# Reviewing a nanobody against a MobA-like NTP transferase domain-containing protein

The nanobody covered a patch of this MobA-like NTP transferase domain-containing protein formed by two helical stretches and a neighboring strand. Leucine, isoleucine and valine side chains made much of that surface hydrophobic, while glutamates on the helices and an arginine on the strand added charge. All structures and binding effects described here were predicted by computation, and none was measured.

Target sequence: MDDYASHSPLVGASRGFENSSGEYTLLLPCDTPFLSAEILLLLMELCVNRDAAVPRWPNDYIEPLQAVYRTRAALAASKKALNEGRMDMRSMIGNLKRVRYVSTIVLREIDPELRTFFNVNTPADLKMAELILEKER

Starting nanobody: QVQLQESGGGLVQAGGSLRLSCVASGRTDNFDLNVWFRQAPGKERKFVAAIYDDAIVYAESVKGRFTISRDNAKNTVHLQMNSLKPEDTAVYYCHSFDEKSETFYWGKGTQVTVSS

Co-folded model of the target and the binder:
């Protein structure tokens, strides 16, 4: 019954937004050691007064489970996507208005070990793991 | 062509202050990303601080002591370094990225030495 829901990154993200008390929510995968503190802080700063700050590769692939979201907007957007039968994070992001995409080229220059992290952006890295960090702004 | 020139390094006693500057020449547009890195002898180059768009981020080891800033009119990036420690001794490098040309630039570095 919950197996389909528990395998969906969007369902897990929606639960995370619902349970967050902060104005912003940081999503992280199960293997959080791949993302440096400097990158997380940059994404949080870039999300101020936006609905999301999402890493994006030159080929337009995005990293939606390693991103910062404005909690209330993302909750509403995730619920809308789920109610429409959509199970993917890109559908939720399509329901947001003020999305800032952050070039992975820039992120790699700030943290060279990020190259290793983004080289492991396979479907297996989509397992649900959420670390919610509050940002008052 | 485009060149980055650091200045403001030198020898200072612990607890002192230095202000580094990085001036870009050969262009009139400002960079999208400006970063300071540092490299101590025999160690890997490490991130210090960055400005990207309207966001600023610092390495944990320098938070509250260093301030990065940008003077767009002069195409100059600064690093104000206060409460310096011997561990801050390194060559400091200016690093910039222009998204339009997708080109990275490095300065030649400026030595900062903090004596105890």
């Amino acid at each position: 019954m919950d197996d389909y829901a528990s395998h969906s990154p969007l369902v897990g993200a929606s639960r995370g937004f619902e349970n967050s008390s902060g104005e912003y929510t940081l999503l992280l995968p199960c293997d959080t050691p791949f993302l440096s503190a400097e990158i997380l802080l940059l994404l949080m700063e870039l999300c101020v007064n936006r609905d999301a700050a999402v890493p994006r590769w030159p080929n337009d692939y995005i990293e939606p489970l390693q991103a910062v979201y404005r909690t209330r907007a993302a909750l509403a957007a995730s619920k809308k996507a789920l109610n429409e039968g959509r199970m993917d994070m890109r559908s939720m992001i399509g329901n947001l208005k003020r999305v800032r995409y952050v070039s992975t080229i820039v992120l790699r220059e700030i943290d060279p070990e990020l190259r290793t992290f983004f080289n492991v952006n396979t479907p297996a890295d989509l397992k649900m793991a959420e670390l919610i960090l509050e940002k008052e702004r | 062509q485009v060149q980055l020139q650091e200045s403001g390094g030198g020898l200072v006693q612990a607890g002192g202050s230095l202000r580094l500057s990085c001036v870009a020449s050969g262009r009139t547009d400002n960079f999208d990303l400006n970063v300071w890195f540092r490299q101590a002898p025999g160690k890997e180059r490490k991130f210090v601080a960055a400005i990207y768009d309207d966001a600023i981020v610092y390495a944990e080891s320098v938070k509250g002591r260093f301030t990065i800033s940008r003077d767009n009119a002069k195409n100059t990036v600064h690093l104000q370094m206060n409460s310096l420690k011997p561990e801050d001794t390194a060559v400091y490098y200016c690093h910039s990225f222009d998204e339009k040309s997708e080109t990275f630039y490095w300065g030649k570095g400026t030595q900062v030495t903090v004596s105890s």

Numbering runs sequentially along each chain, without an antibody scheme, and residues belong to the binder unless labeled as the target's.

In the starting model, CDR2 residues Y52, A55 and V57 lay along the target helix carrying E38, L42, E45 and L46, while D53 and D54 formed salt bridges with target R100. L33, A50, F97 and F104 met the other helical stretch, target I105 to I110, where H95 hydrogen-bonded to target E109. Y52 and framework residue F47 each reached both helices.

## Step 1: T103->K

T103, in CDR3, had no lasting contact with the target. For the T103->K variant, predicted affinity stayed about level with the starting design, and the swap was not kept. The lysine found no steady partner either, which probably explains why its charge mattered so little.

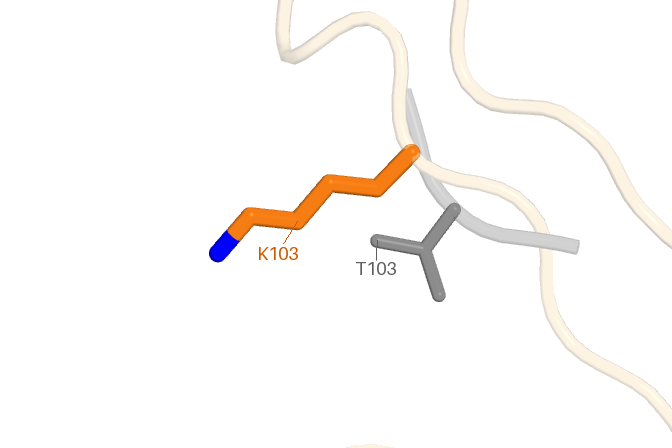
T103->K, with no target residue near enough to draw; close-ups show old side chains in gray, new ones in orange and target residues in blue. Each close-up shows one of several predicted models, with close polar atoms joined by dashes; the text counts only contacts that most of the models share.

## Step 2: N30->E and N34->L

Neither of these CDR1 asparagines steadily engaged the target. The variant with N30->E and N34->L was predicted to bind less tightly than the starting design and was dropped. It could not be placed reliably on the target, and the original contacts do not explain the loss.

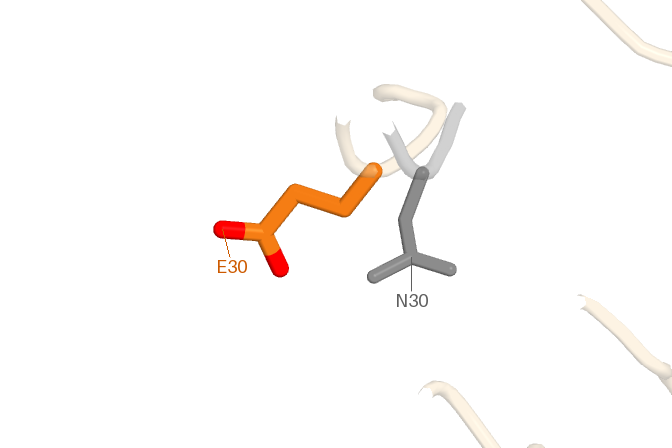
N30->E, overlaid on the earlier design's pose, with no target residue close enough to show.

## Step 3: N30->E and D53->E

N30 had no stable target contact, whereas D53, in CDR2, paired with target R100. If tested, N30->E with D53->E would be expected to come out ahead of the starting design. This variant became the best design so far.

E30 remained unengaged, E53 kept the salt bridge, and L33 gained contact with target E109. Glutamate carries the same charge as aspartate on a longer arm, which may have let it reach the arginine while the binder settled more comfortably. Neither swap was tried alone, so the credit belongs to the pair.

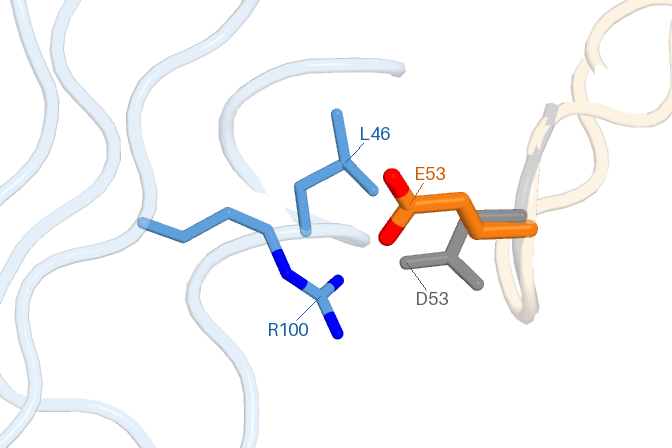
D53->E beside target L46 and R100.

## Step 4: D54->L, A59->L and F104->W

In CDR2, D54 formed a salt bridge with target R100 and A59 grazed target E38. In CDR3, F104 rested against target I105 and E109. Together, D54->L, A59->L and F104->W appeared highly detrimental to predicted binding and were discarded.

No dependable bound arrangement emerged. The swaps removed a charge pair and added bulk at several sites, so crowding is plausible, but their effects cannot be separated.

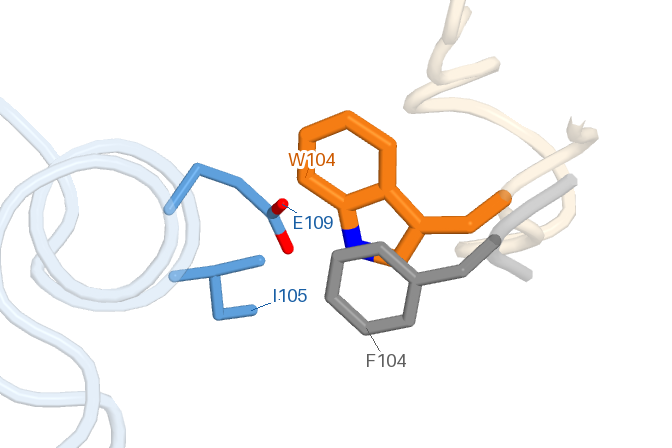
F104->W with target I105 and E109.

## Step 5: Y52->M and F97->K

Y52 in CDR2 lay against target L46 and V106, and F97 in CDR3 covered target I105 and V106. Per the model, Y52->M with F97->K probably lowered affinity sharply, so the best design so far stood.

The variant's position on the target was uncertain. Both swaps replaced an aromatic ring with a flexible chain, and lysine also brought a charge toward nonpolar side chains. Either change could have weakened the hydrophobic center of the interface.

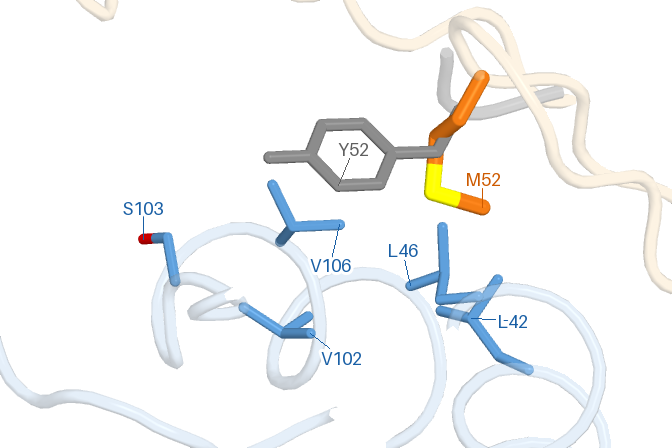
Y52->M, overlaid on the earlier pose, among target L42, L46, V102, S103 and V106.

## Step 6: E53->S and F104->W

E53 held the salt bridge to target R100, and F104 contacted target I105 and E109. For the variant with E53->S and F104->W, computed affinity fell relative to the best design so far, and neither swap was retained.

The modelling gave no trustworthy placement. Serine is short and neutral, so it cannot replace the charge pair, and tryptophan may have been too large for its site. Either could account for the decline.

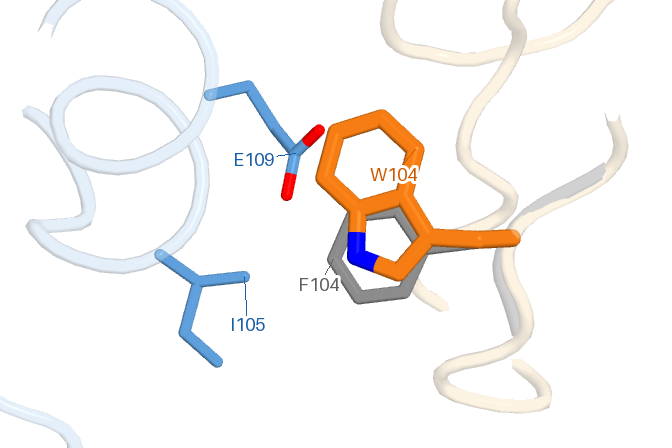
F104->W, overlaid on the earlier pose, next to target I105 and E109.

## Step 7: S101->E

S101 sat in CDR3 without a steady target partner. The S101->E variant was predicted to bind about as tightly as the best design so far and was not adopted. Glutamate made no lasting contact either, suggesting that its charge stayed in solvent.

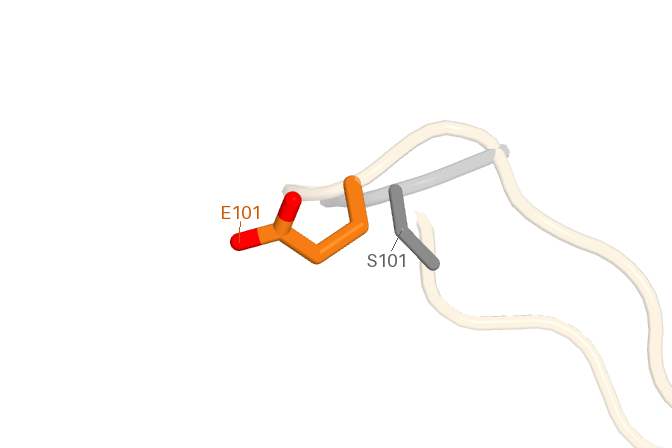
S101->E, with no target residue within drawing range.

## Step 8: D54->Y, V57->H and E99->M

D54 paired with target R100, V57 leaned on target E38, and E99 in CDR3 brushed target S103 and V106. In a test, the combination of D54->Y, V57->H and E99->M would be expected to finish far behind the best design so far. It was set aside.

Without a reliable model of the complex, the cause is uncertain. A larger, polar histidine may have fitted poorly where valine met the helix, although the other swaps, each removing a negative charge, could also have contributed.

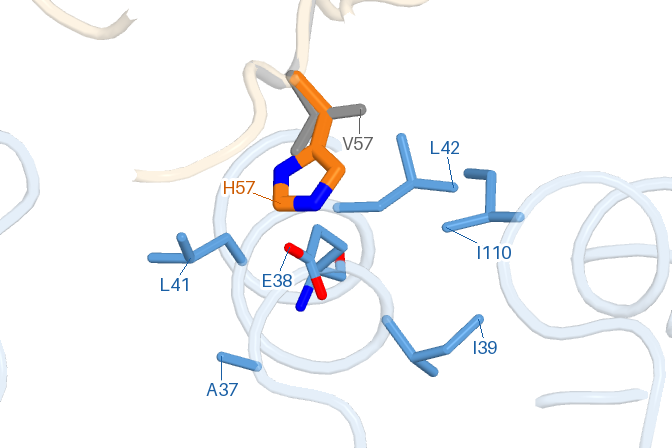
V57->H, overlaid on the earlier pose, near target A37, E38, I39, L41, L42 and I110.

## Step 9: D54->S

D54 shared target R100 with its neighbor E53. D54->S appeared essentially inconsequential for predicted binding, and the aspartate stayed.

S54 had no steady target contact, but Y52 gained a hydrogen bond to target R100. That bond may have offset the lost salt bridge, or a second acid may have added little with E53 already beside the arginine.

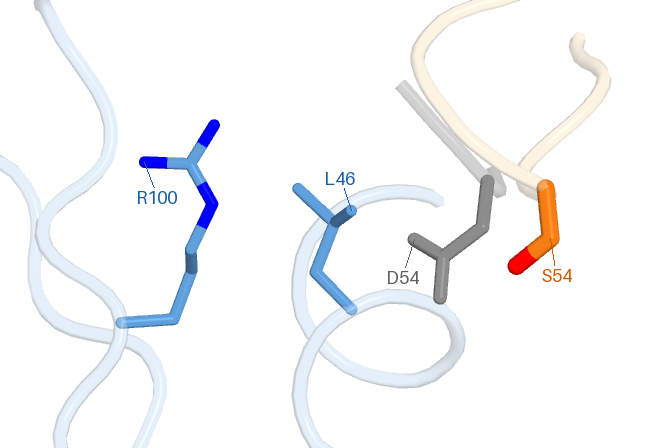
D54->S with target L46 and R100.

## Step 10: Y52->R

The ring of Y52 spanned the two helices by touching target L46 and V106. According to the model, Y52->R probably reduced affinity by a wide margin, and tyrosine was kept.

The variant had no convincing bound position. Because this swap came alone, it showed directly that the predictions were sensitive to position 52. Arginine is costly to remove from water, and these hydrophobic neighbors presumably offered its charge nothing in return.

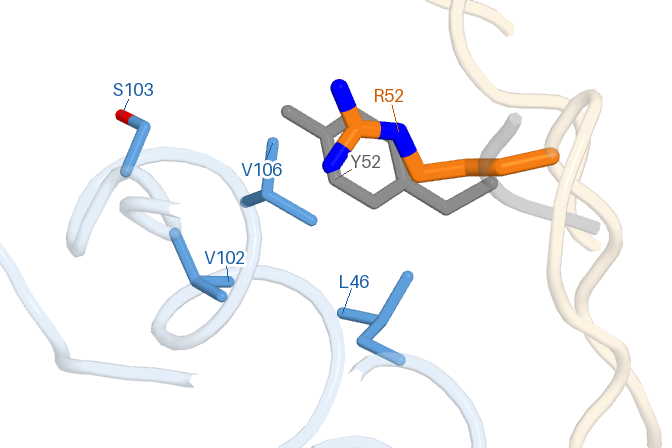
Y52->R, overlaid on the earlier pose, facing target L46, V102, S103 and V106.

## Step 11: D29->I, N34->L and D54->G

D29 and N34, both in CDR1, lacked steady target contacts, while D54 still paired with target R100. For the variant with D29->I, N34->L and D54->G, predicted affinity rose above that of the best design so far, and all three swaps were carried forward.

None of the new residues steadily touched the target, so contacts do not explain the gain. Glycine may have relaxed the CDR2 turn, or shedding two acids may have eased repulsion from the target's glutamates. N34->L had also been part of the losing pair in step 2, a reminder that a group's outcome does not establish each member's effect.

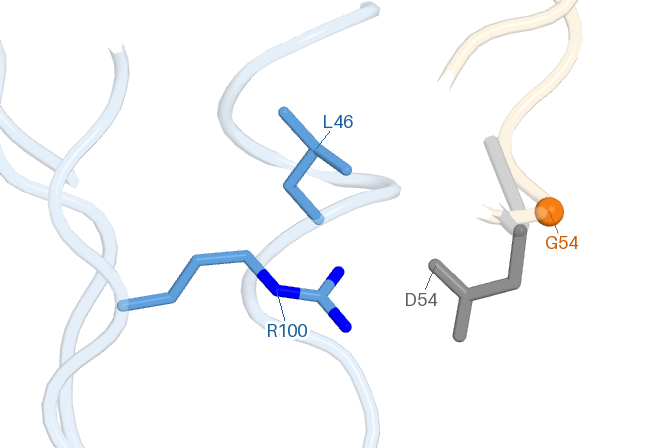
D54->G near target L46 and R100.

## Step 12: V57->L and Y58->S

V57 rested on target E38, which its CDR2 neighbor Y58 only skimmed. The variant with V57->L and Y58->S was computed to bind much less tightly than the best design so far and was rejected.

L57 and S58 made much the same contacts as their predecessors, leaving the large loss unexplained. The tyrosine may have supported the binder's own structure, or leucine may have fitted the helix less well.

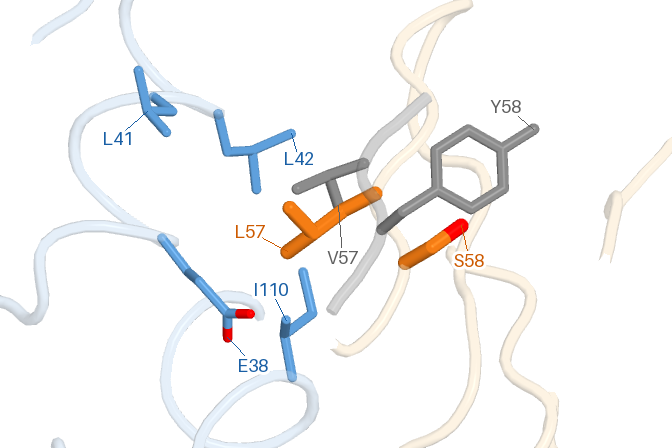
V57->L and Y58->S with target E38, L41, L42 and I110.

## Step 13: F104->P

F104 laid its ring against target I105 and E109. If tested, F104->P would be expected to come out ahead of the best design so far, and it was kept.

Proline itself only grazed target E109, but new packing appeared elsewhere: V57 against target L41, F97 against target E109, and E102 against target I105. A smaller residue that restricts the backbone may have shaped CDR3 so that other side chains could sit closer.

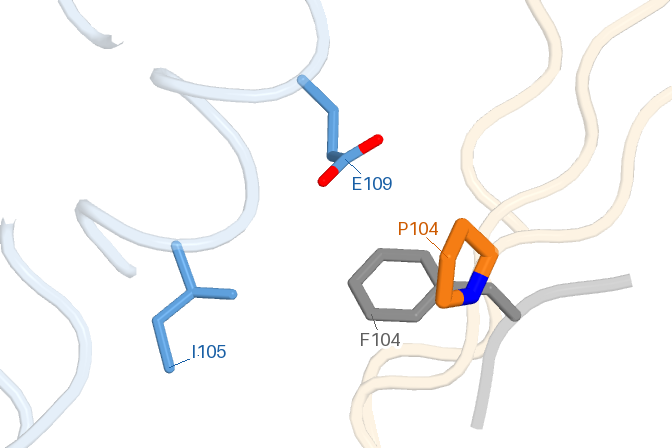
F104->P beside target I105 and E109.

## Step 14: Y52->W and E102->D

Y52 contacted target L46 and V106, and E102 in CDR3 now lay against target I105. Y52->W with E102->D appeared detrimental to modelled binding, and the pair was dropped.

Both new residues kept those contacts, and D102 even added a salt bridge with target R108. The contacts therefore do not account for the loss. Tryptophan's larger ring may have strained the fit, and an exposed salt bridge often contributes little.

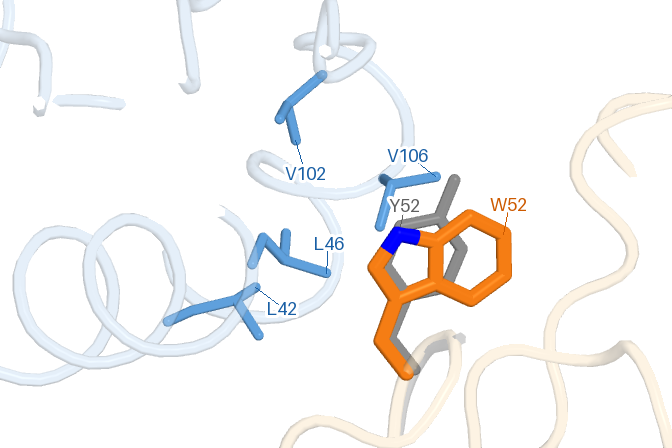
Y52->W among target L42, L46, V102 and V106.

## Step 15: Y58->S, F97->L and E102->I

Y58 lightly touched target E38 and L41, F97 covered target I105, V106 and E109, and E102 met target I105. Per the model, Y58->S, F97->L and E102->I together probably lowered affinity greatly, and none was kept.

L97 and I102 retained the same partners, but S58 had no steady contact and L33 lost its packing against target I110. Leucine may have filled the site less fully than phenylalanine. Y58->S also featured in the large loss of step 12, which makes it a suspect, although it was never isolated.

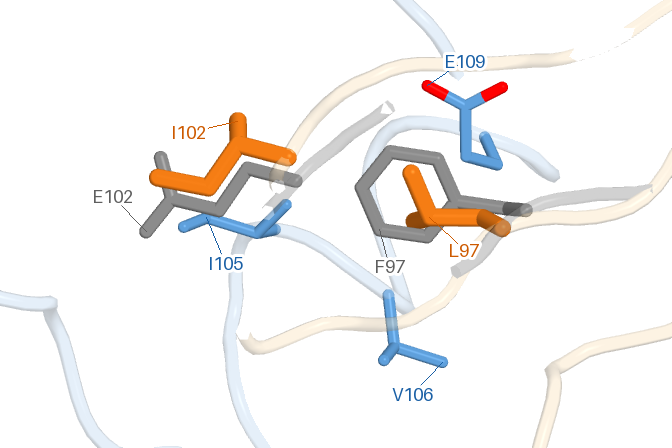
F97->L and E102->I with target I105, V106 and E109.

## Step 16: E53->Q and P104->N

E53 formed the salt bridge with target R100, and P104 just reached target E109. For the variant with E53->Q and P104->N, predicted affinity fell relative to the best design so far, which stayed unchanged.

Q53 only brushed target L46 and R100, while N104 touched target E109 as lightly as proline had. Glutamine has roughly glutamate's shape without its charge, so the missing salt bridge is a likely contributor. Losing proline's backbone restraint may also have mattered.

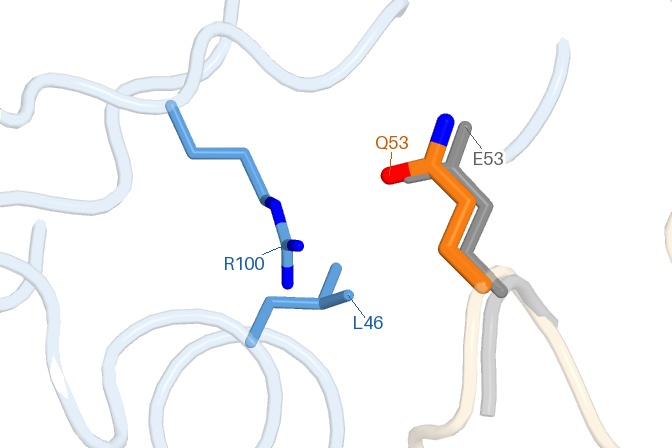
E53->Q next to target L46 and R100.

## The design with D29->I, N30->E, N34->L, D53->E, D54->G and F104->P

The best design overall came from step 13 and included the swaps from steps 3 and 11. It was predicted to bind far better than the starting nanobody, with moderate confidence in its modelled interface.

Final nanobody: QVQLQESGGGLVQAGGSLRLSCVASGRTIEFDLLVWFRQAPGKERKFVAAIYEGAIVYAESVKGRFTISRDNAKNTVHLQMNSLKPEDTAVYYCHSFDEKSETPYWGKGTQVTVSS

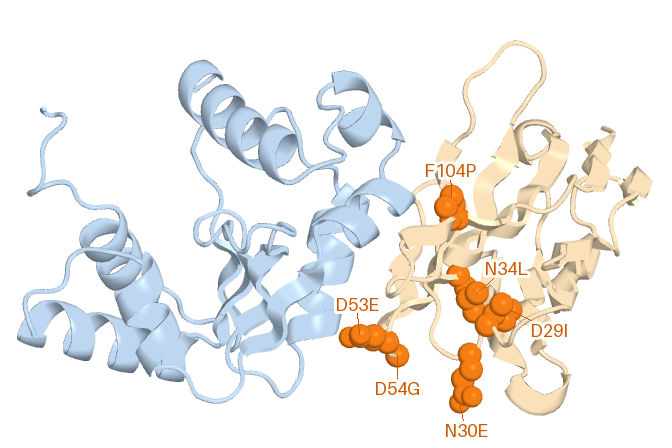
The whole final complex, with the target in pale blue, the binder in pale orange and side chains that differ from the start as orange spheres.

## What this target wants from a binder

The predictions favored aromatic cover for the hydrophobic center, with Y52 over target L46 and V106, and F97 over target I105, V106 and E109. Compact A55 and V57 lined the helix from target E38 to L46. L33 and F47 added nonpolar packing, and H95 hydrogen-bonded to target E109, although these three and A55 were never varied.

Near target R100, the favored designs carried glutamate at position 53, while the acid at 54 was dispensable. In CDR3, proline at 104 gave the only improvement traced to a single swap, and E99 and E102 ended up against target V106 and I105, respectively. Adding charge at 101 or 103 made little predicted difference.

The clearest thing to avoid was arginine at 52. The predictions also disfavored variants with methionine or tryptophan at 52, a neutral residue at 53, larger side chains at 57, serine at 58, a nonaromatic residue at 97 or tryptophan at 104. Each of those swaps came with others, so their individual costs remain uncertain.